# A nanobody against RNA polymerase subunit omega

A glutamate sits beside a proline on a helix of the target, placing a negative charge at the edge of a hydrophobic patch. The target is the omega subunit of DNA-directed RNA polymerase from Verrucomicrobiota, and the binder is a nanobody. All structures and binding effects here are predicted, not measured.

Target sequence: MNSKLLEAALQRVANPELLVNIVSRRVRQLIQGHRPLVQPEPRMDYADIALQEIAEGKLSYELAPVEDEQETPAKVL

Starting nanobody: QVQLVESGGGLVQAGGSLRLSCAASGYTSSIDLMGWFRQAPGKEREGVAAMVSSSGYTLYADSVKGRFTISRDKGKNTVYLQMDSLKPEDTATYYCAAFRLTPYEIRALQWGQGTQVTVSS

Folding the sequences together gives this model.
């Protein structure tokens, strides 16, 4: 059970609706074969990996960039 | 499956206090996170406070830190929002919502119907 990961991610993103969106986007990337930015344990689901990445500060829309292809909103013009 | 009933809204003067309640019923063991959200006319809904169901861990939006407190009645799956030092900017419809963590997403299980809070200057 991954409530500890949920808590840790919420410490970084204190907005559940925003957290929902970040996790959804990152899970899509991981399913497409993007590299995890943390060391995943064998029992971790895609959502768990995304939560750990958020908790460790590896993902950000408005903070320091993370390496590789992070989830970044495309500019719409 | 999960039902949420909010109560406790009303009209208060700036500087006053209100306490909101959200009673959850049904399959409440599926709830991993409960939160309070608000929406003012013409604005997008925003998160206010949330609590992780298993541990009681709490978090708050920056705009309400130090003024609002989320708490719960463990035995009845009721979550409260104590709102102190209210400002006219806090005027909104307040919703509670319950979420479950799945392997692929954080899923909203239910939203409450909303309760109006109006803060007069």
């Amino acid at each position: 059970m991954n409530s500890k990961l949920l808590e840790a991610a919420l410490q970084r993103v204190a907005n559940p609706e925003l957290l929902v969106n970040i996790v959804s986007r990152r899970v899509r990337q991981l399913i497409q074969g993007h590299r995890p930015l943390v060391q995943p344990e064998p029992r971790m689901d895609y959502a768990d990996i995304a939560l750990q990445e958020i908790a460790e500060g590896k993902l950000s829309y408005e903070l320091a960039p993370v390496e590789d292809e992070q989830e970044t909103p495309a500019k719409v013009l | 499956q999960v039902q949420l009933v909010e109560s406790g809204g009303g009209l208060v003067q700036a500087g006053g206090s209100l306490r909101l309640s959200c009673a959850a019923s049904g399959y409440t063991s599926s709830i991993d996170l409960m939160g309070w959200f608000r929406q003012a006319p013409g604005k997008e809904r925003e998160g206010v406070a949330a609590m992780v169901s298993s541990s009681g861990y709490t978090l708050y939006a920056d705009s309400v830190k130090g003024r609002f407190t989320i708490s719960r009645d463990k035995g009845k799956n009721t979550v409260y929002l104590q709102m102190d030092s209210l400002k006219p900017e806090d005027t909104a419809t307040y919703y509670c919502a319950a979420f479950r963590l799945t392997p692929y997403e954080i899923r909203a299980l239910q939203w409450g119907q909303g309760t109006q809070v109006t803060v007069s200057s």

Numbering is sequential along each chain and follows no antibody scheme. Each trial mutates the parent, the best nanobody so far, and is compared with it. Mutated residues always belong to the binder, and the residues they touch to the target.

## The CDR2 and CDR3 faces

Trial 1 changes Tyr57 to Arg in CDR2 and Tyr104 to Phe in CDR3. Tyr57 lies against target Glu7 and Gln11, and Tyr104 against Val27, Ile31 and Tyr46. The pair is expected to hurt binding badly. No reliable pose emerges, so contacts cannot explain why.

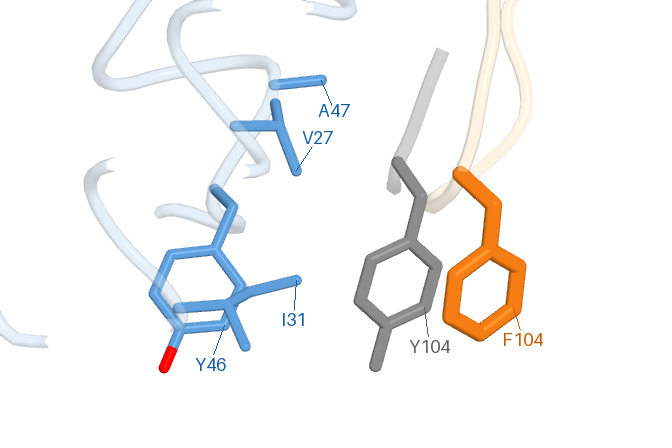
Tyr104 to Phe, overlaid on the parent's pose near target Val27, Ile31 and Tyr46, with the old side chain gray, the new one orange and target residues blue. Each close-up shows one of several predicted models, with close polar atoms joined by dashes; the text follows the consensus of the predictions, so the two can differ.

Trial 2 takes Leu59 to Phe and Pro103 to Tyr. In CDR2, Leu59 touches target Leu10 and Ala14; in CDR3, Pro103 meets Asp45 and makes a backbone hydrogen bond with Ala47. These mutations are expected to hurt greatly. The variant cannot be placed with confidence, and either larger side chain could be responsible.

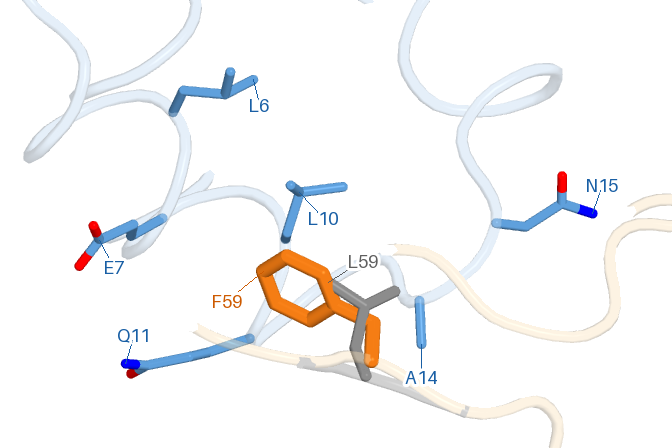
Leu59 to Phe, overlaid on the parent's pose beside target Leu10, Gln11 and Ala14.

## Around target Glu17 and Ala14

Trial 3 makes two CDR3 mutations, Phe99 to Tyr and Ile106 to Leu. Phe99 has no consistent partner, while Ile106 rests on target Leu19 and Val20. The combination is expected to help and becomes the parent. Tyr99 contacts Pro16, Glu17 and Val20 and hydrogen-bonds to Glu17; Leu106 adds Leu6 to the existing contacts. Target Glu17 also gains binder Trp111 but loses its salt bridge to binder Arg45. Both the new hydroxyl and the extra packing may contribute.

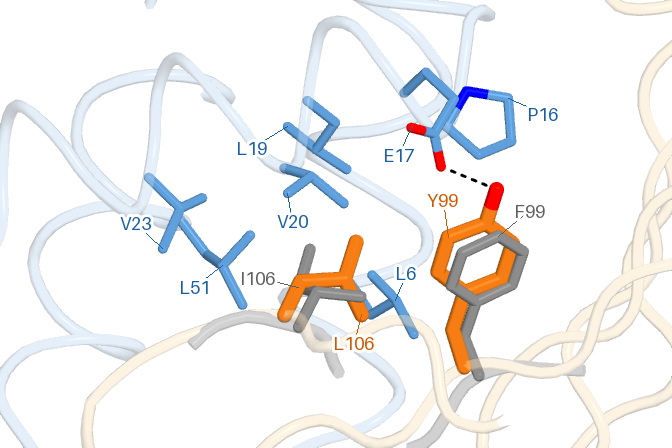
Phe99 to Tyr and Ile106 to Leu among target Leu6, Pro16, Glu17, Leu19 and Val20.

Trial 4 pairs Leu59 to Asp with Ala108 to Arg. Leu59 covers target Leu10 and Ala14, and Ala108 in CDR3 makes no lasting contact. Together they are expected to help, and both carry forward. Arg108 forms a salt bridge with Glu17, while Asp59 keeps only Ala14. Elsewhere, binder Ala50 gains target Pro16 and binder Tyr57 gains Leu10, but binder Tyr104 leaves Val27 and Ile31. The new charge pair plausibly outweighs the lost packing.

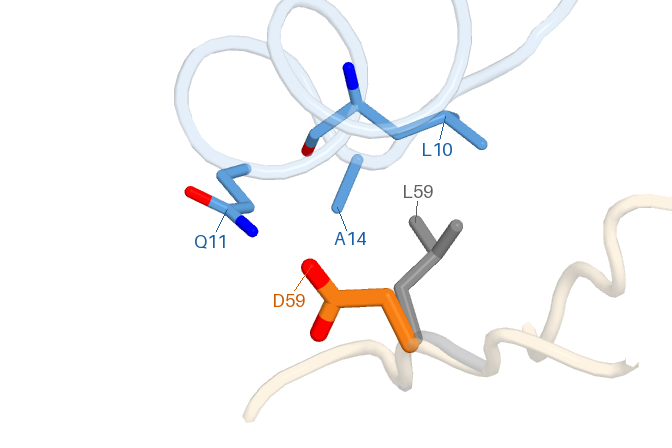
Leu59 to Asp near target Leu10, Gln11 and Ala14, with the old binder overlaid on the new pose.

Trial 5 changes Ser54 to Ala and Asp59 to Asn, both in CDR2. Ser54 hydrogen-bonds to target Ser3, and Asp59 touches Ala14. The result is expected to help, so this variant is the new parent. Ala54 only grazes Ser3, but Asn59 contacts Leu10 and Ala14 and hydrogen-bonds to the backbone of Leu10 and Gln11. An amide can donate to backbone carbonyls where a carboxylate cannot, which may explain the gain.

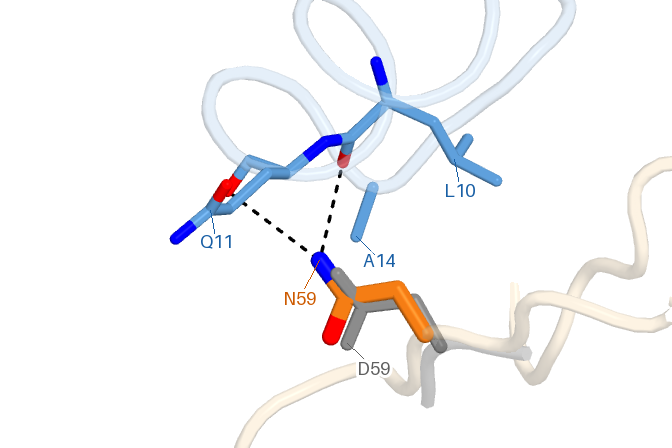
Asp59 to Asn beside target Leu10, Gln11 and Ala14.

## The target's N-terminal helices

Trial 6 tests Ser55 to Tyr with Asn59 to Phe. Ser55 hydrogen-bonds to target Glu7, and Asn59 to the backbone of Leu10 and Gln11. The exchange is expected to hurt. Tyr55 just brushes Ser3, and Phe59 lies across Glu7, Leu10 and Gln11. Aromatic packing apparently fails to repay the hydrogen bonds lost at both positions.

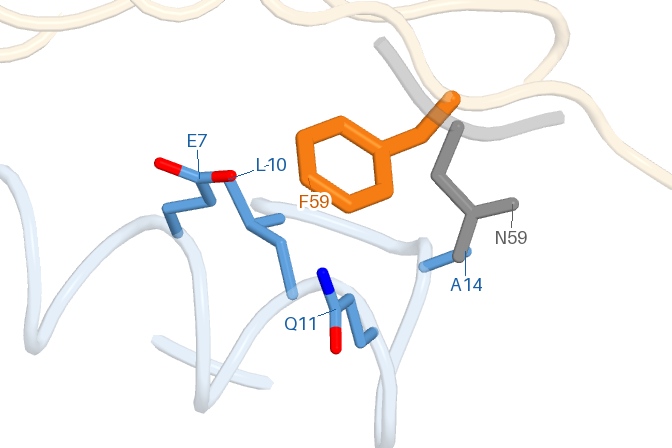
Asn59 to Phe with target Glu7, Leu10, Gln11 and Ala14.

Trial 7 takes Gly35 to Leu in CDR1 and Leu101 to Ile in CDR3. Gly35 scarcely reaches target Pro16, while Leu101 sits against Met1 and Leu51. This is expected to hurt severely. Leu35 now meets Pro16, but binder Leu33 and Phe37 lose it, and Ile101 shifts to Leu6. Bulk at position 35 may displace its neighbours, though the shift at 101 could also matter.

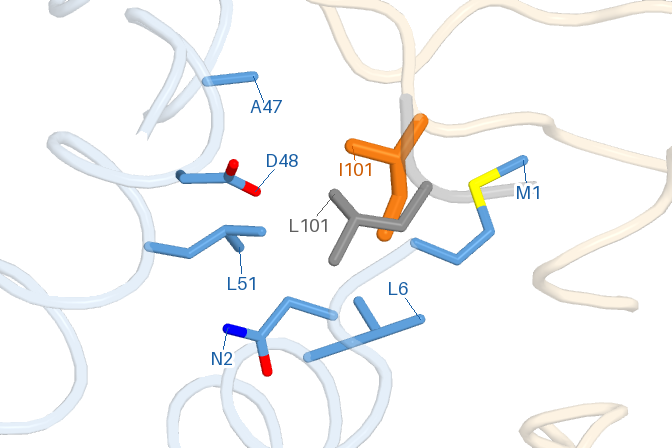
Leu101 to Ile near target Met1, Leu6 and Leu51.

Trial 8 combines Tyr99 to Phe with Leu106 to Gly. Tyr99 hydrogen-bonds to target Glu17, and Leu106 covers Leu19 and Val20. The two are expected to hurt a great deal. Phe99 retains the ring contacts without the hydrogen bond, and Gly106 only skims Val20 and Ser24. Uncovering the hydrophobic patch probably compounds the loss of the hydroxyl.

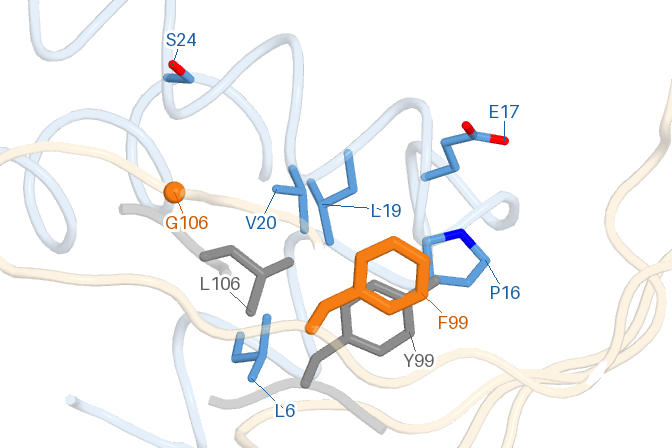
Tyr99 to Phe and Leu106 to Gly with target Glu17, Leu19, Val20 and Ser24.

In trial 9, the mutations are Asn59 to Leu and Glu105 to Gly. Asn59 bonds to the target backbone at Leu10 and Gln11; Glu105 in CDR3 lightly touches Val23 and Ala47. They are expected to hurt. Leu59 contacts Leu10 and Ala14 without hydrogen bonds, and Gly105 stays marginal. The missing bonds are a likely cause, although glycine may also loosen the loop.

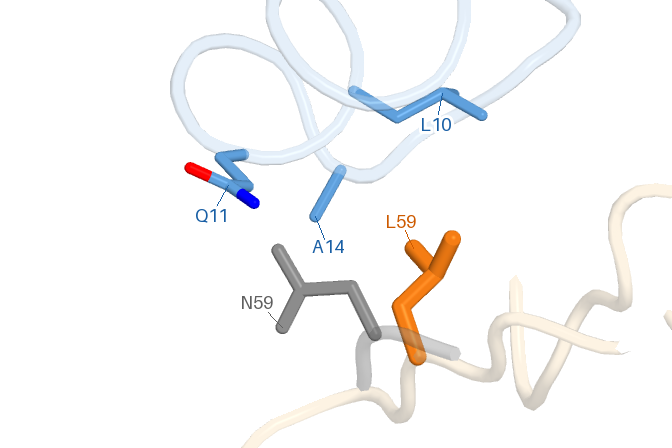
Asn59 to Leu beside target Leu10, Gln11 and Ala14.

Trial 10 changes Ala50 to Val and Ala54 to Ile in CDR2. Ala50 rests on target Leu10 and Pro16, and Ala54 grazes Ser3. Binding is expected to stay about the same, and the parent is kept. Val50 has the same partners, while Ile54 finds no stable one, so the added carbon seems to bury little more of the target.

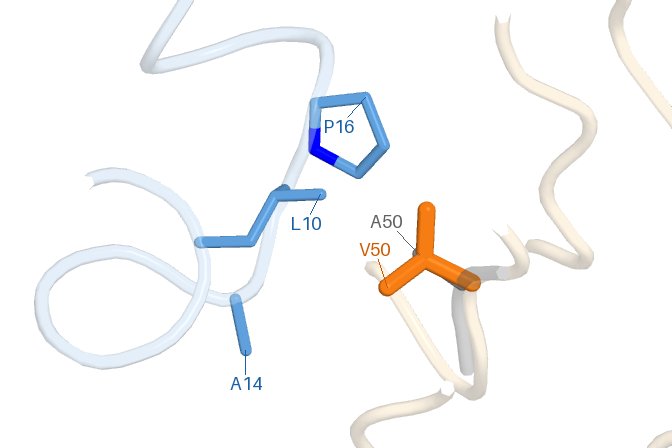
Ala50 to Val near target Leu10, Ala14 and Pro16.

Trial 11 introduces Gly35 to Arg and Ser55 to Pro. Gly35 is in faint contact with target Pro16, and Ser55 hydrogen-bonds to Glu7. The pair is expected to hurt sharply. With no dependable pose, crowding by arginine and loss of the serine hydroxyl remain only possible explanations.

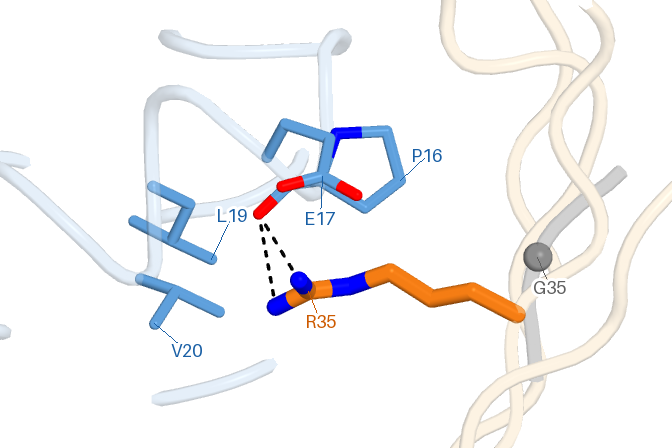
Gly35 to Arg with target Pro16, Glu17, Leu19 and Val20.

## CDR3 between target Glu17 and Ala47, with neighbouring CDR2

Trial 12 pairs Asn59 to His with Pro103 to Tyr. Asn59 bonds to the backbone of target Leu10 and Gln11; Pro103 touches Asp45 and shares backbone hydrogen bonds with Tyr46 and Ala47. These changes are expected to hurt. Tyr103 preserves all those contacts, whereas His59 lies against Gln11 and Ala14 without hydrogen bonds. That points to position 59, though the trial does not isolate it.

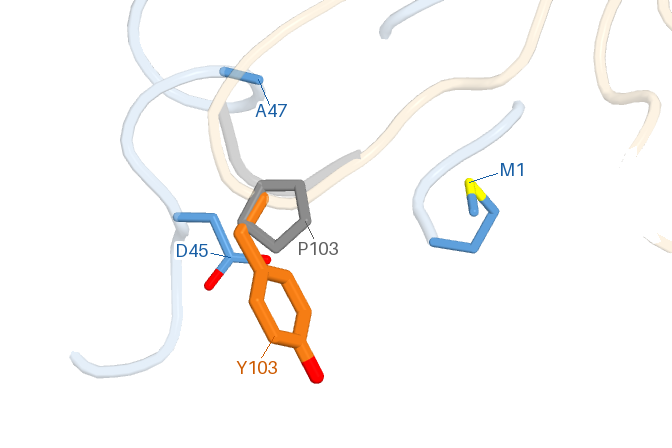
Pro103 to Tyr near target Met1, Asp45 and Ala47.

Trial 13 takes Tyr99 to Phe and Glu105 to Gln. Tyr99 engages target Pro16, Glu17 and Val20, while Glu105 brushes Val23 and Ala47. Conservative as they are, the mutations are expected to hurt. Gln105 keeps the same light contacts, but Phe99 loses Glu17 altogether, suggesting that the hydroxyl matters.

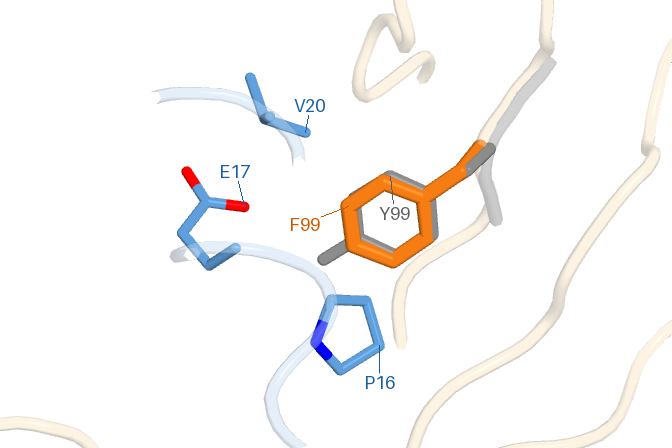
Tyr99 to Phe beside target Pro16, Glu17 and Val20.

Trial 14 changes Thr102 to Val and Tyr104 to Ile. Thr102 hardly reaches target Met1 and Ala47, and Tyr104 leans on Tyr46. The combination is expected to hurt heavily. The pose is too uncertain for contacts to give a reason; an altered CDR3 shape is one possibility.

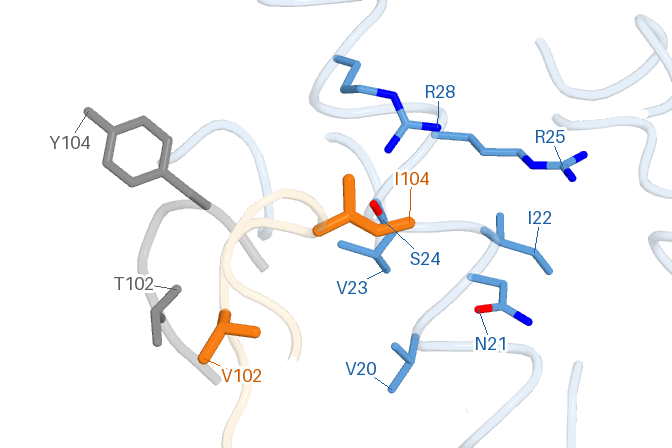
Thr102 to Val and Tyr104 to Ile, overlaid on the parent's pose, with target Val20 through Arg25 and Arg28.

Trial 15 tests Tyr57 to Ser with Tyr99 to Arg. Tyr57 spans target Glu7, Leu10 and Gln11, and Tyr99 spans Pro16, Glu17 and Val20. Replacing both is expected to hurt badly. No trustworthy pose results. Losing two aromatic surfaces may cost more than another positive charge near Glu17 can offer.

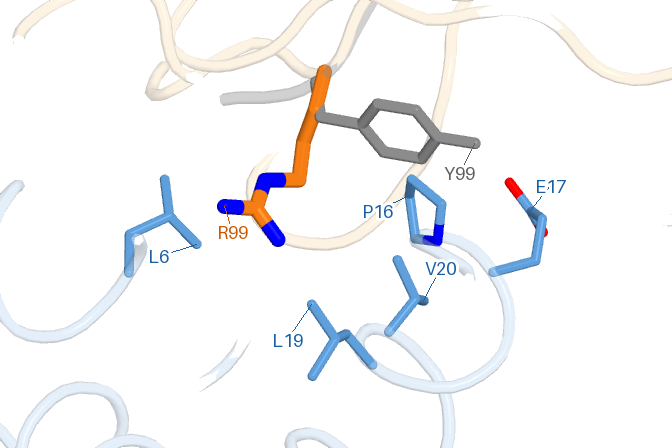
Tyr99 to Arg, overlaid on the parent's pose near target Pro16, Glu17 and Val20.

Trial 16 combines Tyr99 to Phe with Tyr104 to Val. Tyr99 hydrogen-bonds to target Glu17, and Tyr104 contacts Tyr46. This pairing is expected to hurt. Phe99 holds only Pro16 and Val20, while Val104 leaves Tyr46 and merely skims Val27 and Ala47. Every return to Phe99 so far loses the hydrogen bond and fares worse, though always alongside another mutation.

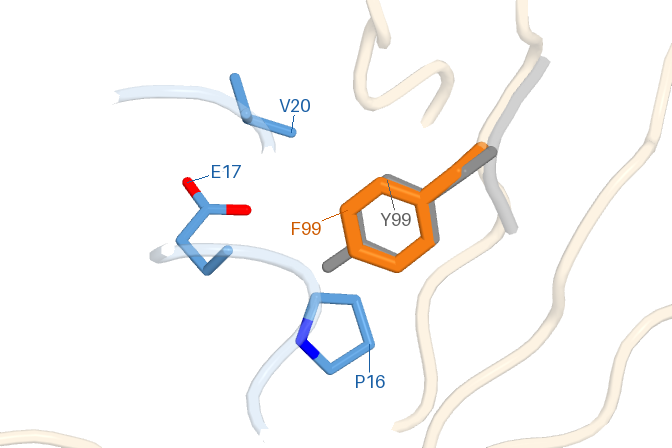
Tyr99 to Phe with target Pro16, Glu17 and Val20.

Trial 17 makes Tyr57 to Arg and Pro103 to Lys. Tyr57 touches target Glu7, Leu10 and Gln11; Pro103 meets Asp45 and the backbone of Tyr46 and Ala47. Little change in binding is expected, and the parent stays. Arg57 keeps Glu7 and Gln11, and Lys103 keeps Asp45 and the backbone bond to Ala47. A new backbone hydrogen bond involving binder Thr58 and target Gln11 may offset the losses. Arg57 is tolerated here, so the result of trial 1 may reflect Phe104 or the different background.

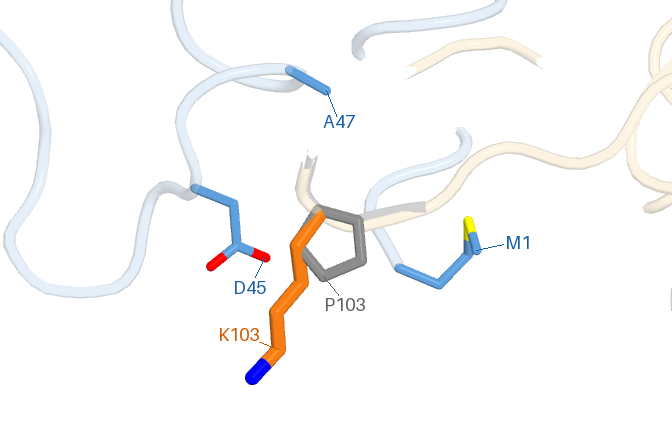
Pro103 to Lys near target Met1, Asp45 and Ala47.

Trial 18 changes Tyr99 to Trp and Leu101 to Ile. Tyr99 contacts target Pro16, Glu17 and Val20, and Leu101 contacts Met1 and Leu51. The mutations are expected to hurt. Trp99 still hydrogen-bonds to Glu17 but loses Val20, and Ile101 retains only Leu51. Shape appears to count even when the hydrogen bond survives.

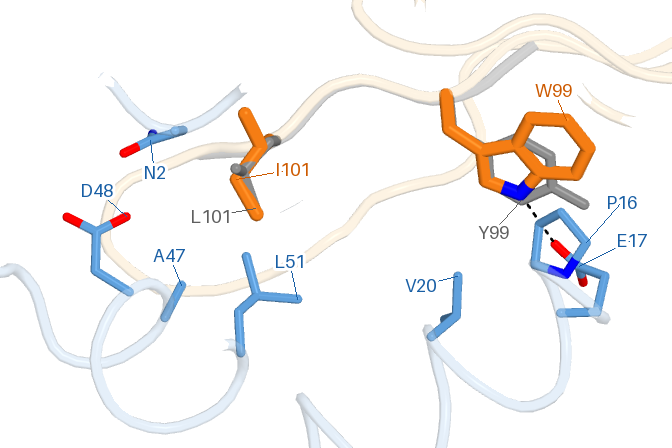
Tyr99 to Trp and Leu101 to Ile among target Pro16, Glu17, Val20 and Leu51.

## The whole interface

The best design comes from trial 5 and is predicted to bind far better than the start. Its net mutations are Ser54 to Ala, Leu59 to Asn, Phe99 to Tyr, Ile106 to Leu and Ala108 to Arg.

Final nanobody: QVQLVESGGGLVQAGGSLRLSCAASGYTSSIDLMGWFRQAPGKEREGVAAMVSASGYTNYADSVKGRFTISRDKGKNTVYLQMDSLKPEDTATYYCAAYRLTPYELRRLQWGQGTQVTVSS

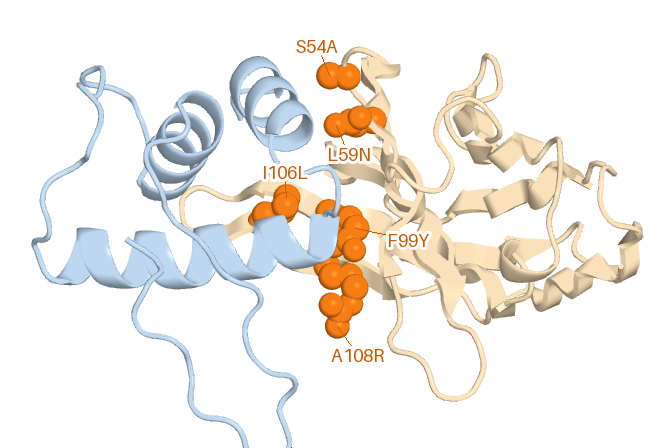
The final complex, with the target pale blue, the binder pale orange and side chains that differ from the start as orange spheres.

The predictions favor a binder that satisfies target Glu17 while covering the hydrophobic surface beside it. In CDR3, that means a ring with a hydroxyl at 99, a long positive side chain at 108, and leucines at 106, over target Leu19 and Val20, and at 101, against Met1 and Leu51. Position 103 hydrogen-bonds through its backbone and seems less particular about its side chain.

In CDR2, they favor an amide at 59 for the target backbone at Leu10 and Gln11, a small hydroxyl at 55 for Glu7, and a side chain at 57 long enough to span Glu7 and Gln11. Extra bulk at 50 and 54 brings no expected gain.

Because every mutation comes paired with another, these single-position preferences are inferences. Within that limit, the predictions argue against large residues at binder position 35, replacing Tyr104, stripping the side chain from 106, and trading the hydrogen bonds at 55, 59 or 99 for hydrophobic contact alone.